# Mutating a nanobody against an Hpt domain-containing protein

The target was an Hpt domain-containing protein from Hyphomicrobiales.

Target sequence: MNDVPEVSTAEVAGEETFQARMTELRRRFVERTRRDADLVRTFTSRLERGEPLAGDLLRDLARTAHGLSGAAGVFGFEAISEAAHRLERRVRRLDGDVGDPRPMLATLEAELEALWARADLV

Starting nanobody, numbered sequentially along the chain: DVQLQESGGGSVQAGGSLTLSCTASGLISDIFRMGWYRQAPGKERELIATITRRGTTYYKDSVQGRFIITRDNTGDNTKSTVTLQMNRLKPEDTAVYYCNTYLYGSRGNTWGQGTRVTVSS

Predicted complex (target, then binder):
């Protein structure tokens, strides 16, 4: 007679807790992208002033881009993940030719702007 | 610190228009987003429209096409003003509207005191 099992109260509570946890993790991710944007802005400003790309700054940018690409992918922000991945590949080139990363920095900044405009930040 | 001045609320009949204004003053160079939330009686506060420092906008679906957020970029760099033009207002737009600013870094956000909007049938 009852071919479909009823969902238990414990299963419903578990799903609500999981959704609340995922919401909080996504909120923390969005908040942390503010620091990522500060780094991107710093790099862009230095390049606009003609300052050389220092190795320590490149390593910091690569590390940030790597973490951002992975985390954004987890939360389904594919455009951010792809933009960050492309930036990481550029700054980690084995032949040492970083080229001009400014277009990739601009693309990543634009994607972060779109995220912030839409995100509920309270 | 940032201080907000809100204006423009009031009562209007359905189909009418209102304009809300929010002016931020103080340490405004670090504002990266301004916008409005609203809270209807008995409802949760909801984000309805934003504009970022670069001019990227967001609208909640229920107001898309009726509300327009703009930022005044004229030469008074001691203040930052955003305007919400609300057109074709409906009774369900009745709420207290809160201006909100969000700052770069960890300084958090700032809220206005709220502006009451009443739309009657």
């Amino acid at each position: 007679m009852n071919d479909v099992p009823e969902v238990s109260t414990a299963e419903v509570a578990g799903e609500e807790t999981f959704q609340a946890r995922m919401t909080e993790l996504r909120r923390r991710f969005v908040e942390r992208t503010r620091r990522d944007a500060d780094l991107v802005r710093t790099f862009t400003s230095r390049l606009e002033r003609g300052e050389p790309l220092a190795g320590d700054l490149l390593r910091d940018l690569a590390r940030t881009a790597h973490g951002l690409s992975g985390a954004a992918g987890v939360f389904g922000f594919e455009a951010i993940s792809e933009a960050a991945h492309r930036l990481e590949r550029r700054v980690r080139r084995l032949d040492g030719d970083v080229g001009d990363p400014r277009p990739m920095l601009a693309t990543l900044e634009a994607e972060l702007e779109a995220l912030w405009a839409r995100a509920d930040l309270v | 610190d940032v201080q907000l001045q809100e204006s423009g609320g009031g009562s209007v009949q359905a189909g009418g228009s209102l304009t809300l204004s929010c002016t931020a003053s103080g340490l405004i160079s670090d504002i990266f987003r301004m916008g409005w939330y609203r809270q209807a009686p008995g409802k949760e506060r909801e984000l309805i429209a934003t504009i970022t420092r670069r001019g990227t906008t967001y609208y909640k679906d229920s107001v898309q096409g009726r509300f327009i957020i703009t930022r005044d970029n004229t030469g008074d760099n001691t203040k930052s003003t955003v305007t919400l033009q609300m057109n074709r207002l409906k009774p369900e737009d009745t709420a207290v509207y809160y201006c909100n600013t969000y700052l770069y870094g960890s300084r958090g956000n700032t809220w206005g005191q709220g502006t009451r909007v009443t739309v009657s049938s």

All structures and binding effects here were computed rather than measured, and may be mistaken.

## Mutant 1

Mutating threonine 57 to isoleucine left predicted binding about the same. Either side chain at this CDR2 position only grazed target Ala117, so the added hydrophobicity probably had little to act on. Binder Tyr102 stopped packing against target Arg34, at no evident cost. The starting design was kept.

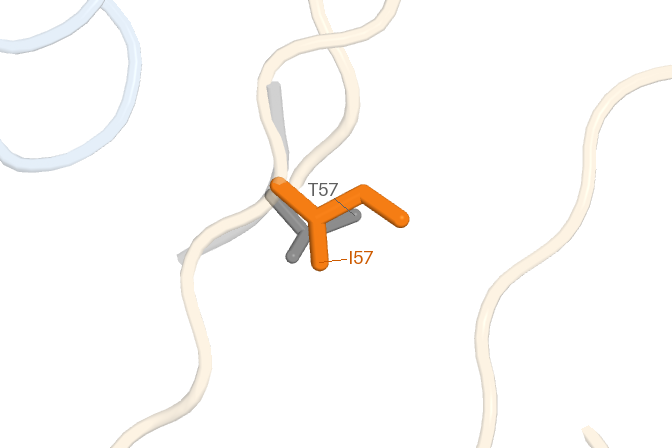
Threonine 57 to isoleucine, old side chain gray and new orange, with no target residue (blue in close-ups) near enough to draw. These views use one predicted model apiece and draw its polar contacts as dashes; a bond that most other predictions lack is treated as absent in the text.

## Mutant 2

Together, phenylalanine 32 to tyrosine, threonine 57 to isoleucine and glycine 105 to proline were predicted to diminish binding greatly. In CDR1, Phe32 had rested against target Arg34, Trp116 and Leu121, while the other mutated residues were peripheral. The mutant could not be placed reliably, leaving the cause unresolved.

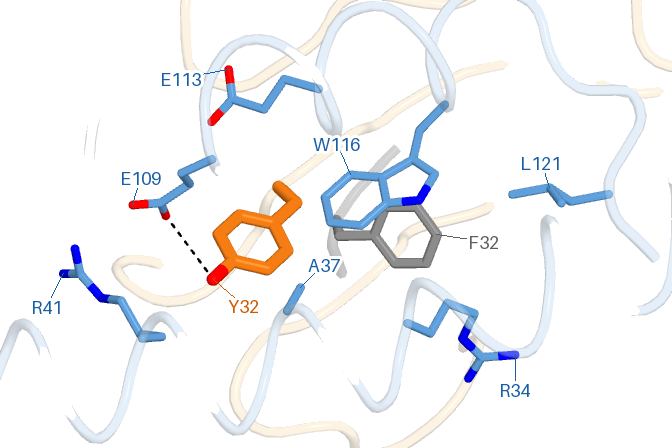
Phenylalanine 32 to tyrosine, with target Arg34, Trp116 and Leu121.

## Mutant 3

Changing tyrosine 102 to lysine made the nanobody less likely to bind, by the model. This CDR3 tyrosine had hydrogen-bonded to target Glu31 and Arg34 and lain against Arg34 and Leu121. No dependable pose emerged, but losing the ring and bringing a positive charge near the arginine plausibly both hurt in this arrangement.

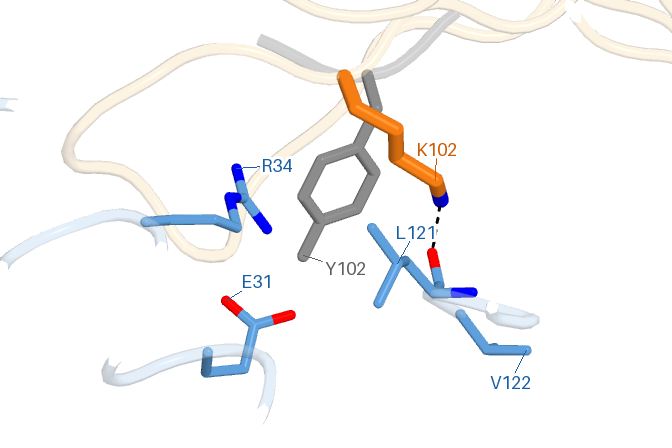
Tyrosine 102 to lysine, with target Glu31, Arg34 and Leu121.

## Mutant 4

Predicted binding fell sharply with arginine 33 to methionine, glycine 105 to tryptophan and glycine 108 to aspartate. Binder Arg33 had donated hydrogen bonds to the target backbone at Trp116 and Ala119, which a methionine side chain cannot do. Replacing the glycines might also have strained CDR3, though the complex was too uncertain to tell.

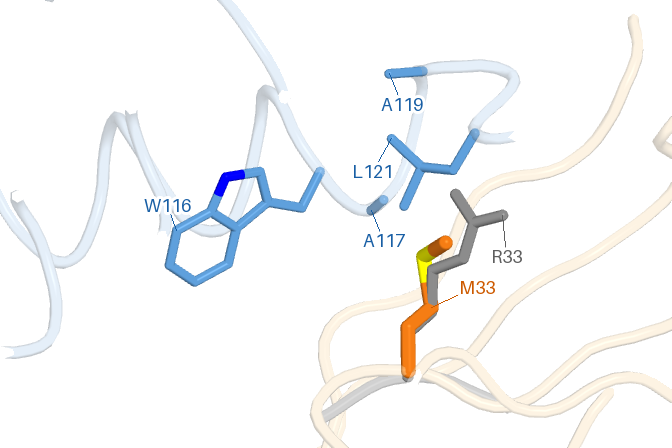
Arginine 33 to methionine, overlaid on the earlier pose, with target Trp116, Ala119 and Leu121.

## Mutant 5

Pairing tyrosine 102 to lysine with glycine 105 to proline was predicted to diminish binding. Binder Lys102 only brushed target Asp120, without the tyrosine's bonds to Glu31 and Arg34, and the proline made no lasting contact. Binder Phe32 and Arg33 also came off target Leu121, and binder Trp111 off target Val122, suggesting a looser hold on the target's C-terminus.

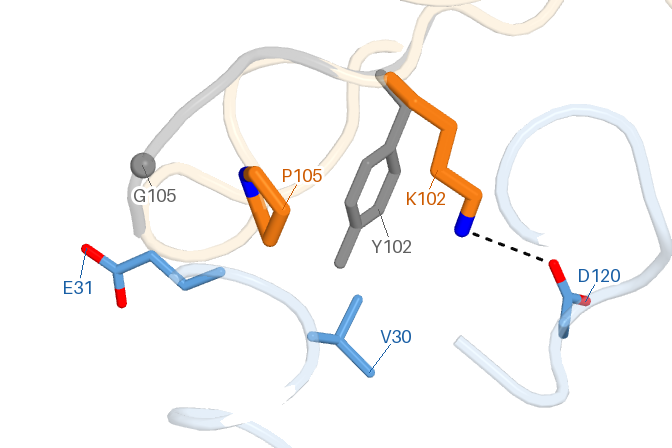
Tyrosine 102 to lysine and glycine 105 to proline, the old binder overlaid on the new pose, with target Val30, Glu31 and Asp120.

## Mutant 6

With aspartate 30 to serine and tyrosine 58 to leucine, the model rated the nanobody far less likely to bind. Binder Asp30 had lacked a steady partner, whereas Tyr58 had covered target Ala117 and Arg118. Without a trustworthy pose, the contacts could not explain the drop. The starting design remained the best so far.

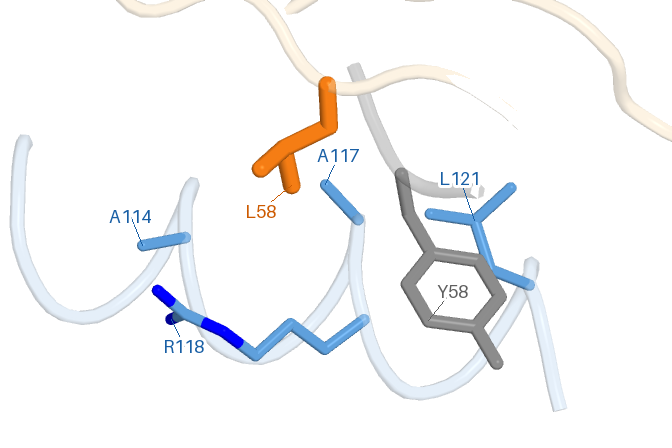
Tyrosine 58 to leucine, with target Ala117, Arg118 and Leu121.

## Mutant 7

Combining phenylalanine 32 to tyrosine, arginine 54 to alanine and tyrosine 58 to leucine was predicted to boost binding. The pose shifted. Binder Tyr32 hydrogen-bonded to target Arg34 and packed against Glu113 and Trp116. Binder Ala54 met target Ala110, whereas the arginine had leaned on Glu113. Binder Leu58 kept the packing on target Ala117 and Arg118 and added Leu121.

Binder Arg33 and Arg53 gained salt bridges to target Asp120 and Glu113, respectively, and framework Leu47 reached target Leu121. These gains may have outweighed the losses, which included hydrogen bonds from binder Arg33 to target Ala119 and binder Tyr37 to target Asp120. No mutation could be credited alone, and all three were carried forward.

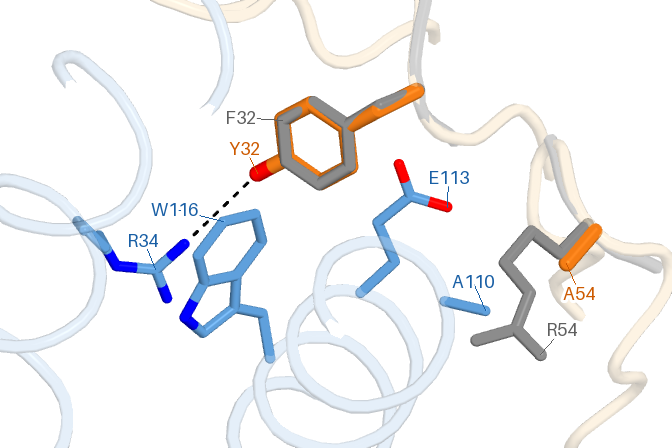
Phenylalanine 32 to tyrosine and arginine 54 to alanine, the old binder overlaid on the new pose, with target Arg34, Ala110, Glu113 and Trp116.

## Mutant 8

Mutating tyrosine 104 to leucine left the nanobody less likely to bind than the best design so far, by the model. The CDR3 tyrosine had spanned target Ala37, Arg41, Glu113 and Trp116 and hydrogen-bonded to Glu113. Leucine, shorter and without a hydroxyl, retained only Arg41. New hydrogen bonds elsewhere apparently did not compensate, and binder Arg53 lost its salt bridge.

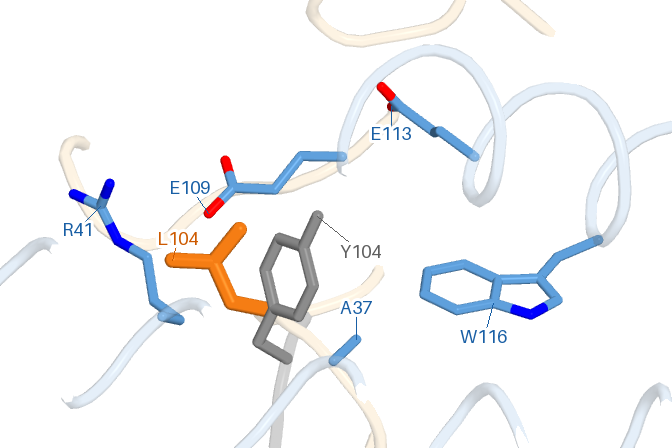
Tyrosine 104 to leucine, with target Ala37, Arg41, Glu113 and Trp116.

## Mutant 9

A large loss of binding was predicted for tyrosine 32 to leucine plus glycine 105 to serine. Binder Tyr32 had bonded to target Arg34, and the backbone of binder Gly105 to target Asp38. Leucine lacks the ring and hydroxyl, and serine might have altered the loop, but no reliable pose was available to distinguish these explanations.

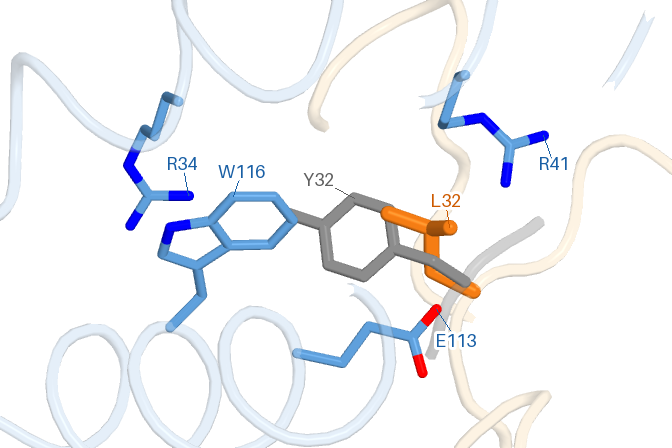
Tyrosine 32 to leucine, with target Arg34, Glu113 and Trp116.

## Mutant 10

Aspartate 30 to tryptophan with threonine 52 to arginine was predicted to diminish binding severely. Binder Trp30 traded a salt bridge with target Arg41 for packing on Asp38 and Arg41, while binder Arg52 added a bridge to target Glu113. The pose moved, and binder Tyr32, Arg33 and Leu47 lost contacts. The larger side chains may have displaced a better fit.

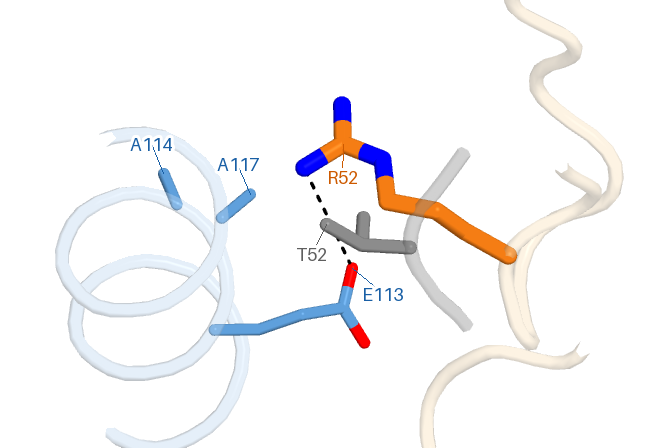
Threonine 52 to arginine, with target Glu113, Ala114 and Ala117.

## Mutant 11

The mutant carrying arginine 33 to serine and tyrosine 104 to isoleucine was much less likely to bind, by the model. Its placement was uncertain. Serine could not have kept the arginine's salt bridge to target Asp120, nor isoleucine the tyrosine's hydrogen bond to target Glu113, so either loss might have contributed.

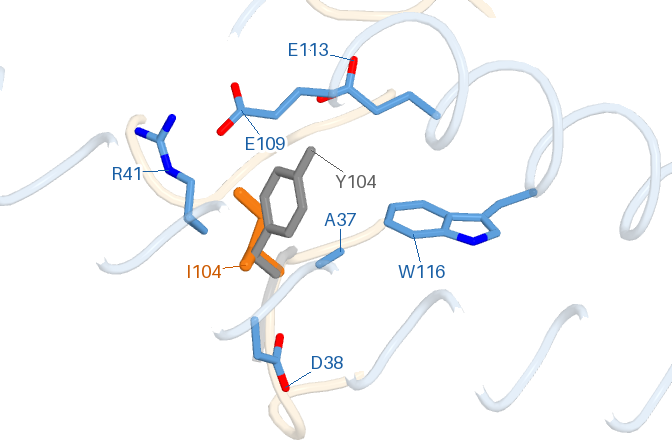
Tyrosine 104 to isoleucine, overlaid on the earlier pose, with target Ala37, Arg41, Glu113 and Trp116.

## Mutant 12

Changing leucine 58 to glutamine and tyrosine 102 to histidine greatly diminished predicted binding. The leucine had sat against target Ala117, Arg118 and Leu121, and the tyrosine had bonded to target Asp120. A polar amide may have suited the leucine's largely nonpolar patch poorly, but the model settled on no convincing complex.

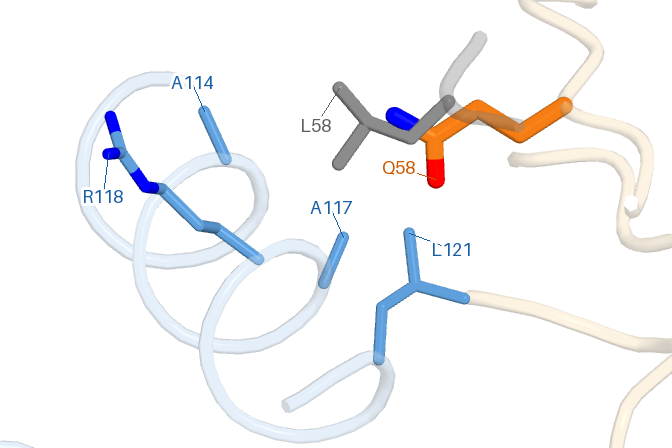
Leucine 58 to glutamine, with target Ala117, Arg118 and Leu121.

## Mutant 13

Tyrosine 102 to lysine, made alone on the best design so far, was predicted to boost binding and was kept. The tyrosine had packed against and hydrogen-bonded to target Asp120, which the lysine only skimmed, so direct contacts did not explain the gain.

The same mutation had been unfavorable in mutant 3, where it removed bonds to target Glu31 and Arg34. Since the pose shift, this position had faced an aspartate, where a positive charge might have offered longer-range attraction.

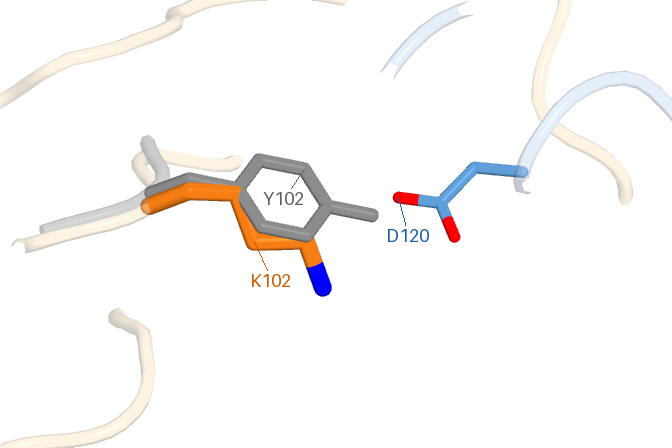
Tyrosine 102 to lysine, with target Asp120.

## Mutant 14

Aspartate 30 to threonine, tyrosine 59 to methionine and glycine 105 to asparagine made binding far less likely, by the model. Binder Thr30 lost the salt bridge to target Arg41, and binder Arg33 came away from target Ala117. The methionine stayed marginal, and the asparagine preserved the backbone bond to target Asp38. The missing charge was a plausible cause, though not tested alone.

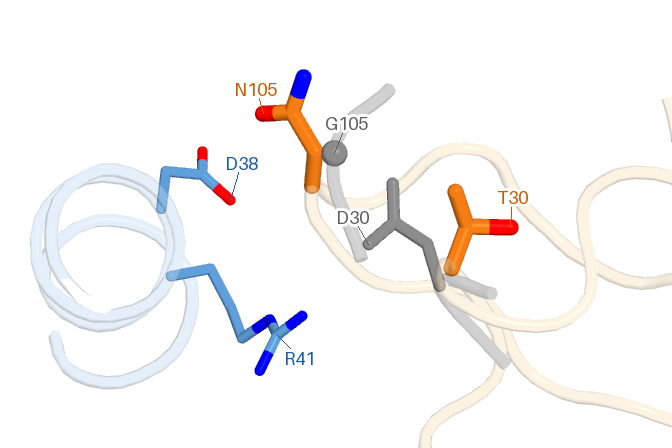
Glycine 105 to asparagine and aspartate 30 to threonine, with target Asp38 and Arg41.

## Mutant 15

With threonine 57 to isoleucine and glycine 105 to proline, the nanobody was more likely to bind, by the model. Binder position 57 had no steady contact before or after. The proline gave up glycine's backbone bond to target Asp38, but neighboring binder Ser106 gained backbone bonds to target Arg34 and Asp38 and packed against Arg34. Binder Thr52 and Tyr104 lost packing on target Glu113.

Proline restricts the backbone and may have steadied CDR3 in this pose, although its effect was not isolated. Both mutations had been part of mutant 2, so their value appeared to depend on the surrounding sequence. Both were carried forward.

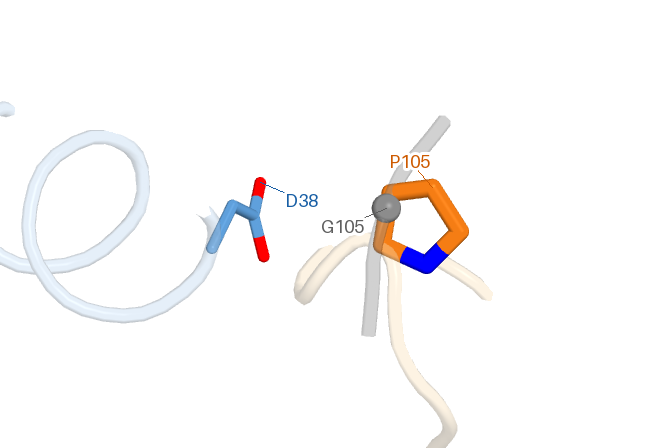
Glycine 105 to proline, with target Asp38.

## Mutant 16

Tyrosine 104 to leucine plus serine 106 to aspartate was predicted to diminish binding steeply. Of the tyrosine's target partners, leucine kept only Trp116. The aspartate lost the serine's hydrogen bonds and scarcely reached target Arg34, perhaps repelled by target Asp38. Binder Arg107 also lost its salt bridge to target Glu31.

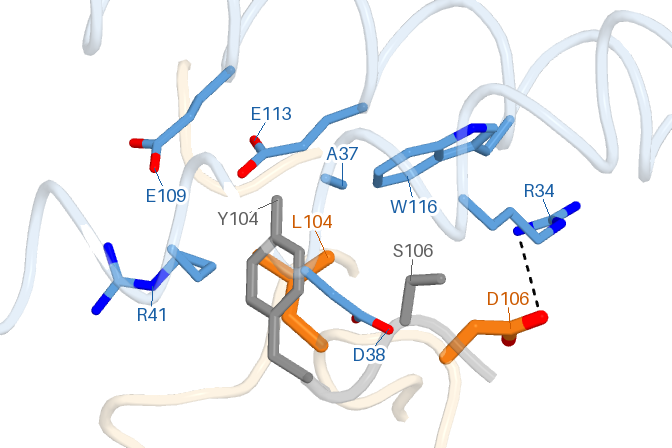
Tyrosine 104 to leucine and serine 106 to aspartate, with target Arg34, Asp38, Glu113 and Trp116.

## Mutant 17

Arginine 33 to lysine, leucine 58 to threonine and tyrosine 104 to tryptophan left the nanobody far less likely to bind, by the model. The old residues had engaged target Asp120, the Ala117 patch and the surface around Trp116, respectively. Keeping a positive charge and an aromatic ring was not enough in this combination, and with no credible pose the cause stayed open.

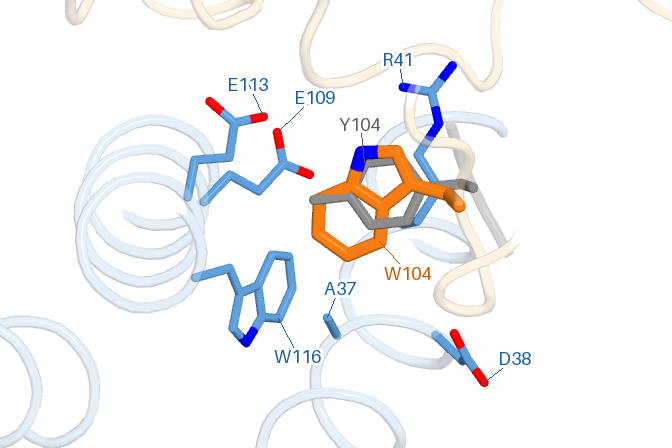
Tyrosine 104 to tryptophan, with target Ala37, Arg41, Glu113 and Trp116.

## The final design

Mutant 15 was the best overall, with a confidently modelled interface, and was predicted to be far more likely to bind than the start. It carried phenylalanine 32 to tyrosine, arginine 54 to alanine, threonine 57 to isoleucine, tyrosine 58 to leucine, tyrosine 102 to lysine and glycine 105 to proline.

Final sequence: DVQLQESGGGSVQAGGSLTLSCTASGLISDIYRMGWYRQAPGKERELIATITRAGTILYKDSVQGRFIITRDNTGDNTKSTVTLQMNRLKPEDTAVYYCNTKLYPSRGNTWGQGTRVTVSS

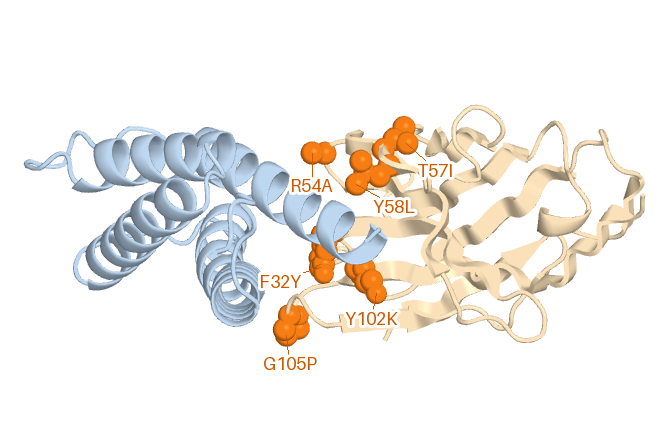
The final complex, target pale blue and binder pale orange, with side chains that differ from the start as orange spheres.

## What the predictions favored

On this helical surface, the predictions favored tyrosines at binder positions 32 and 104, both packing against target Trp116 while hydrogen-bonding to Arg34 and Glu113, respectively. Only Tyr104 was tested by a single mutation. Complementary charges accompanied them: binder Asp30, Arg33, Arg53 and Arg107 paired with target Arg41, Asp120, Glu113 and Glu31, in that order.

The preferred CDR2 set a small Ala54 and a nonpolar Leu58 against the target's alanine-rich helix. In CDR3, Pro105 sat beside a Ser106 whose backbone held target Arg34 and Asp38. Binder Lys102, and the pairing of Ile57 with Pro105, were favored only after the pose had shifted.

The predictions argued against leucine at binder position 104. More tentatively, since these mutations came in groups, they also disfavored replacing Asp30 or Arg33, or introducing leucine at 32, a bulky arginine at 52, glutamine or threonine at 58, or aspartate at 106.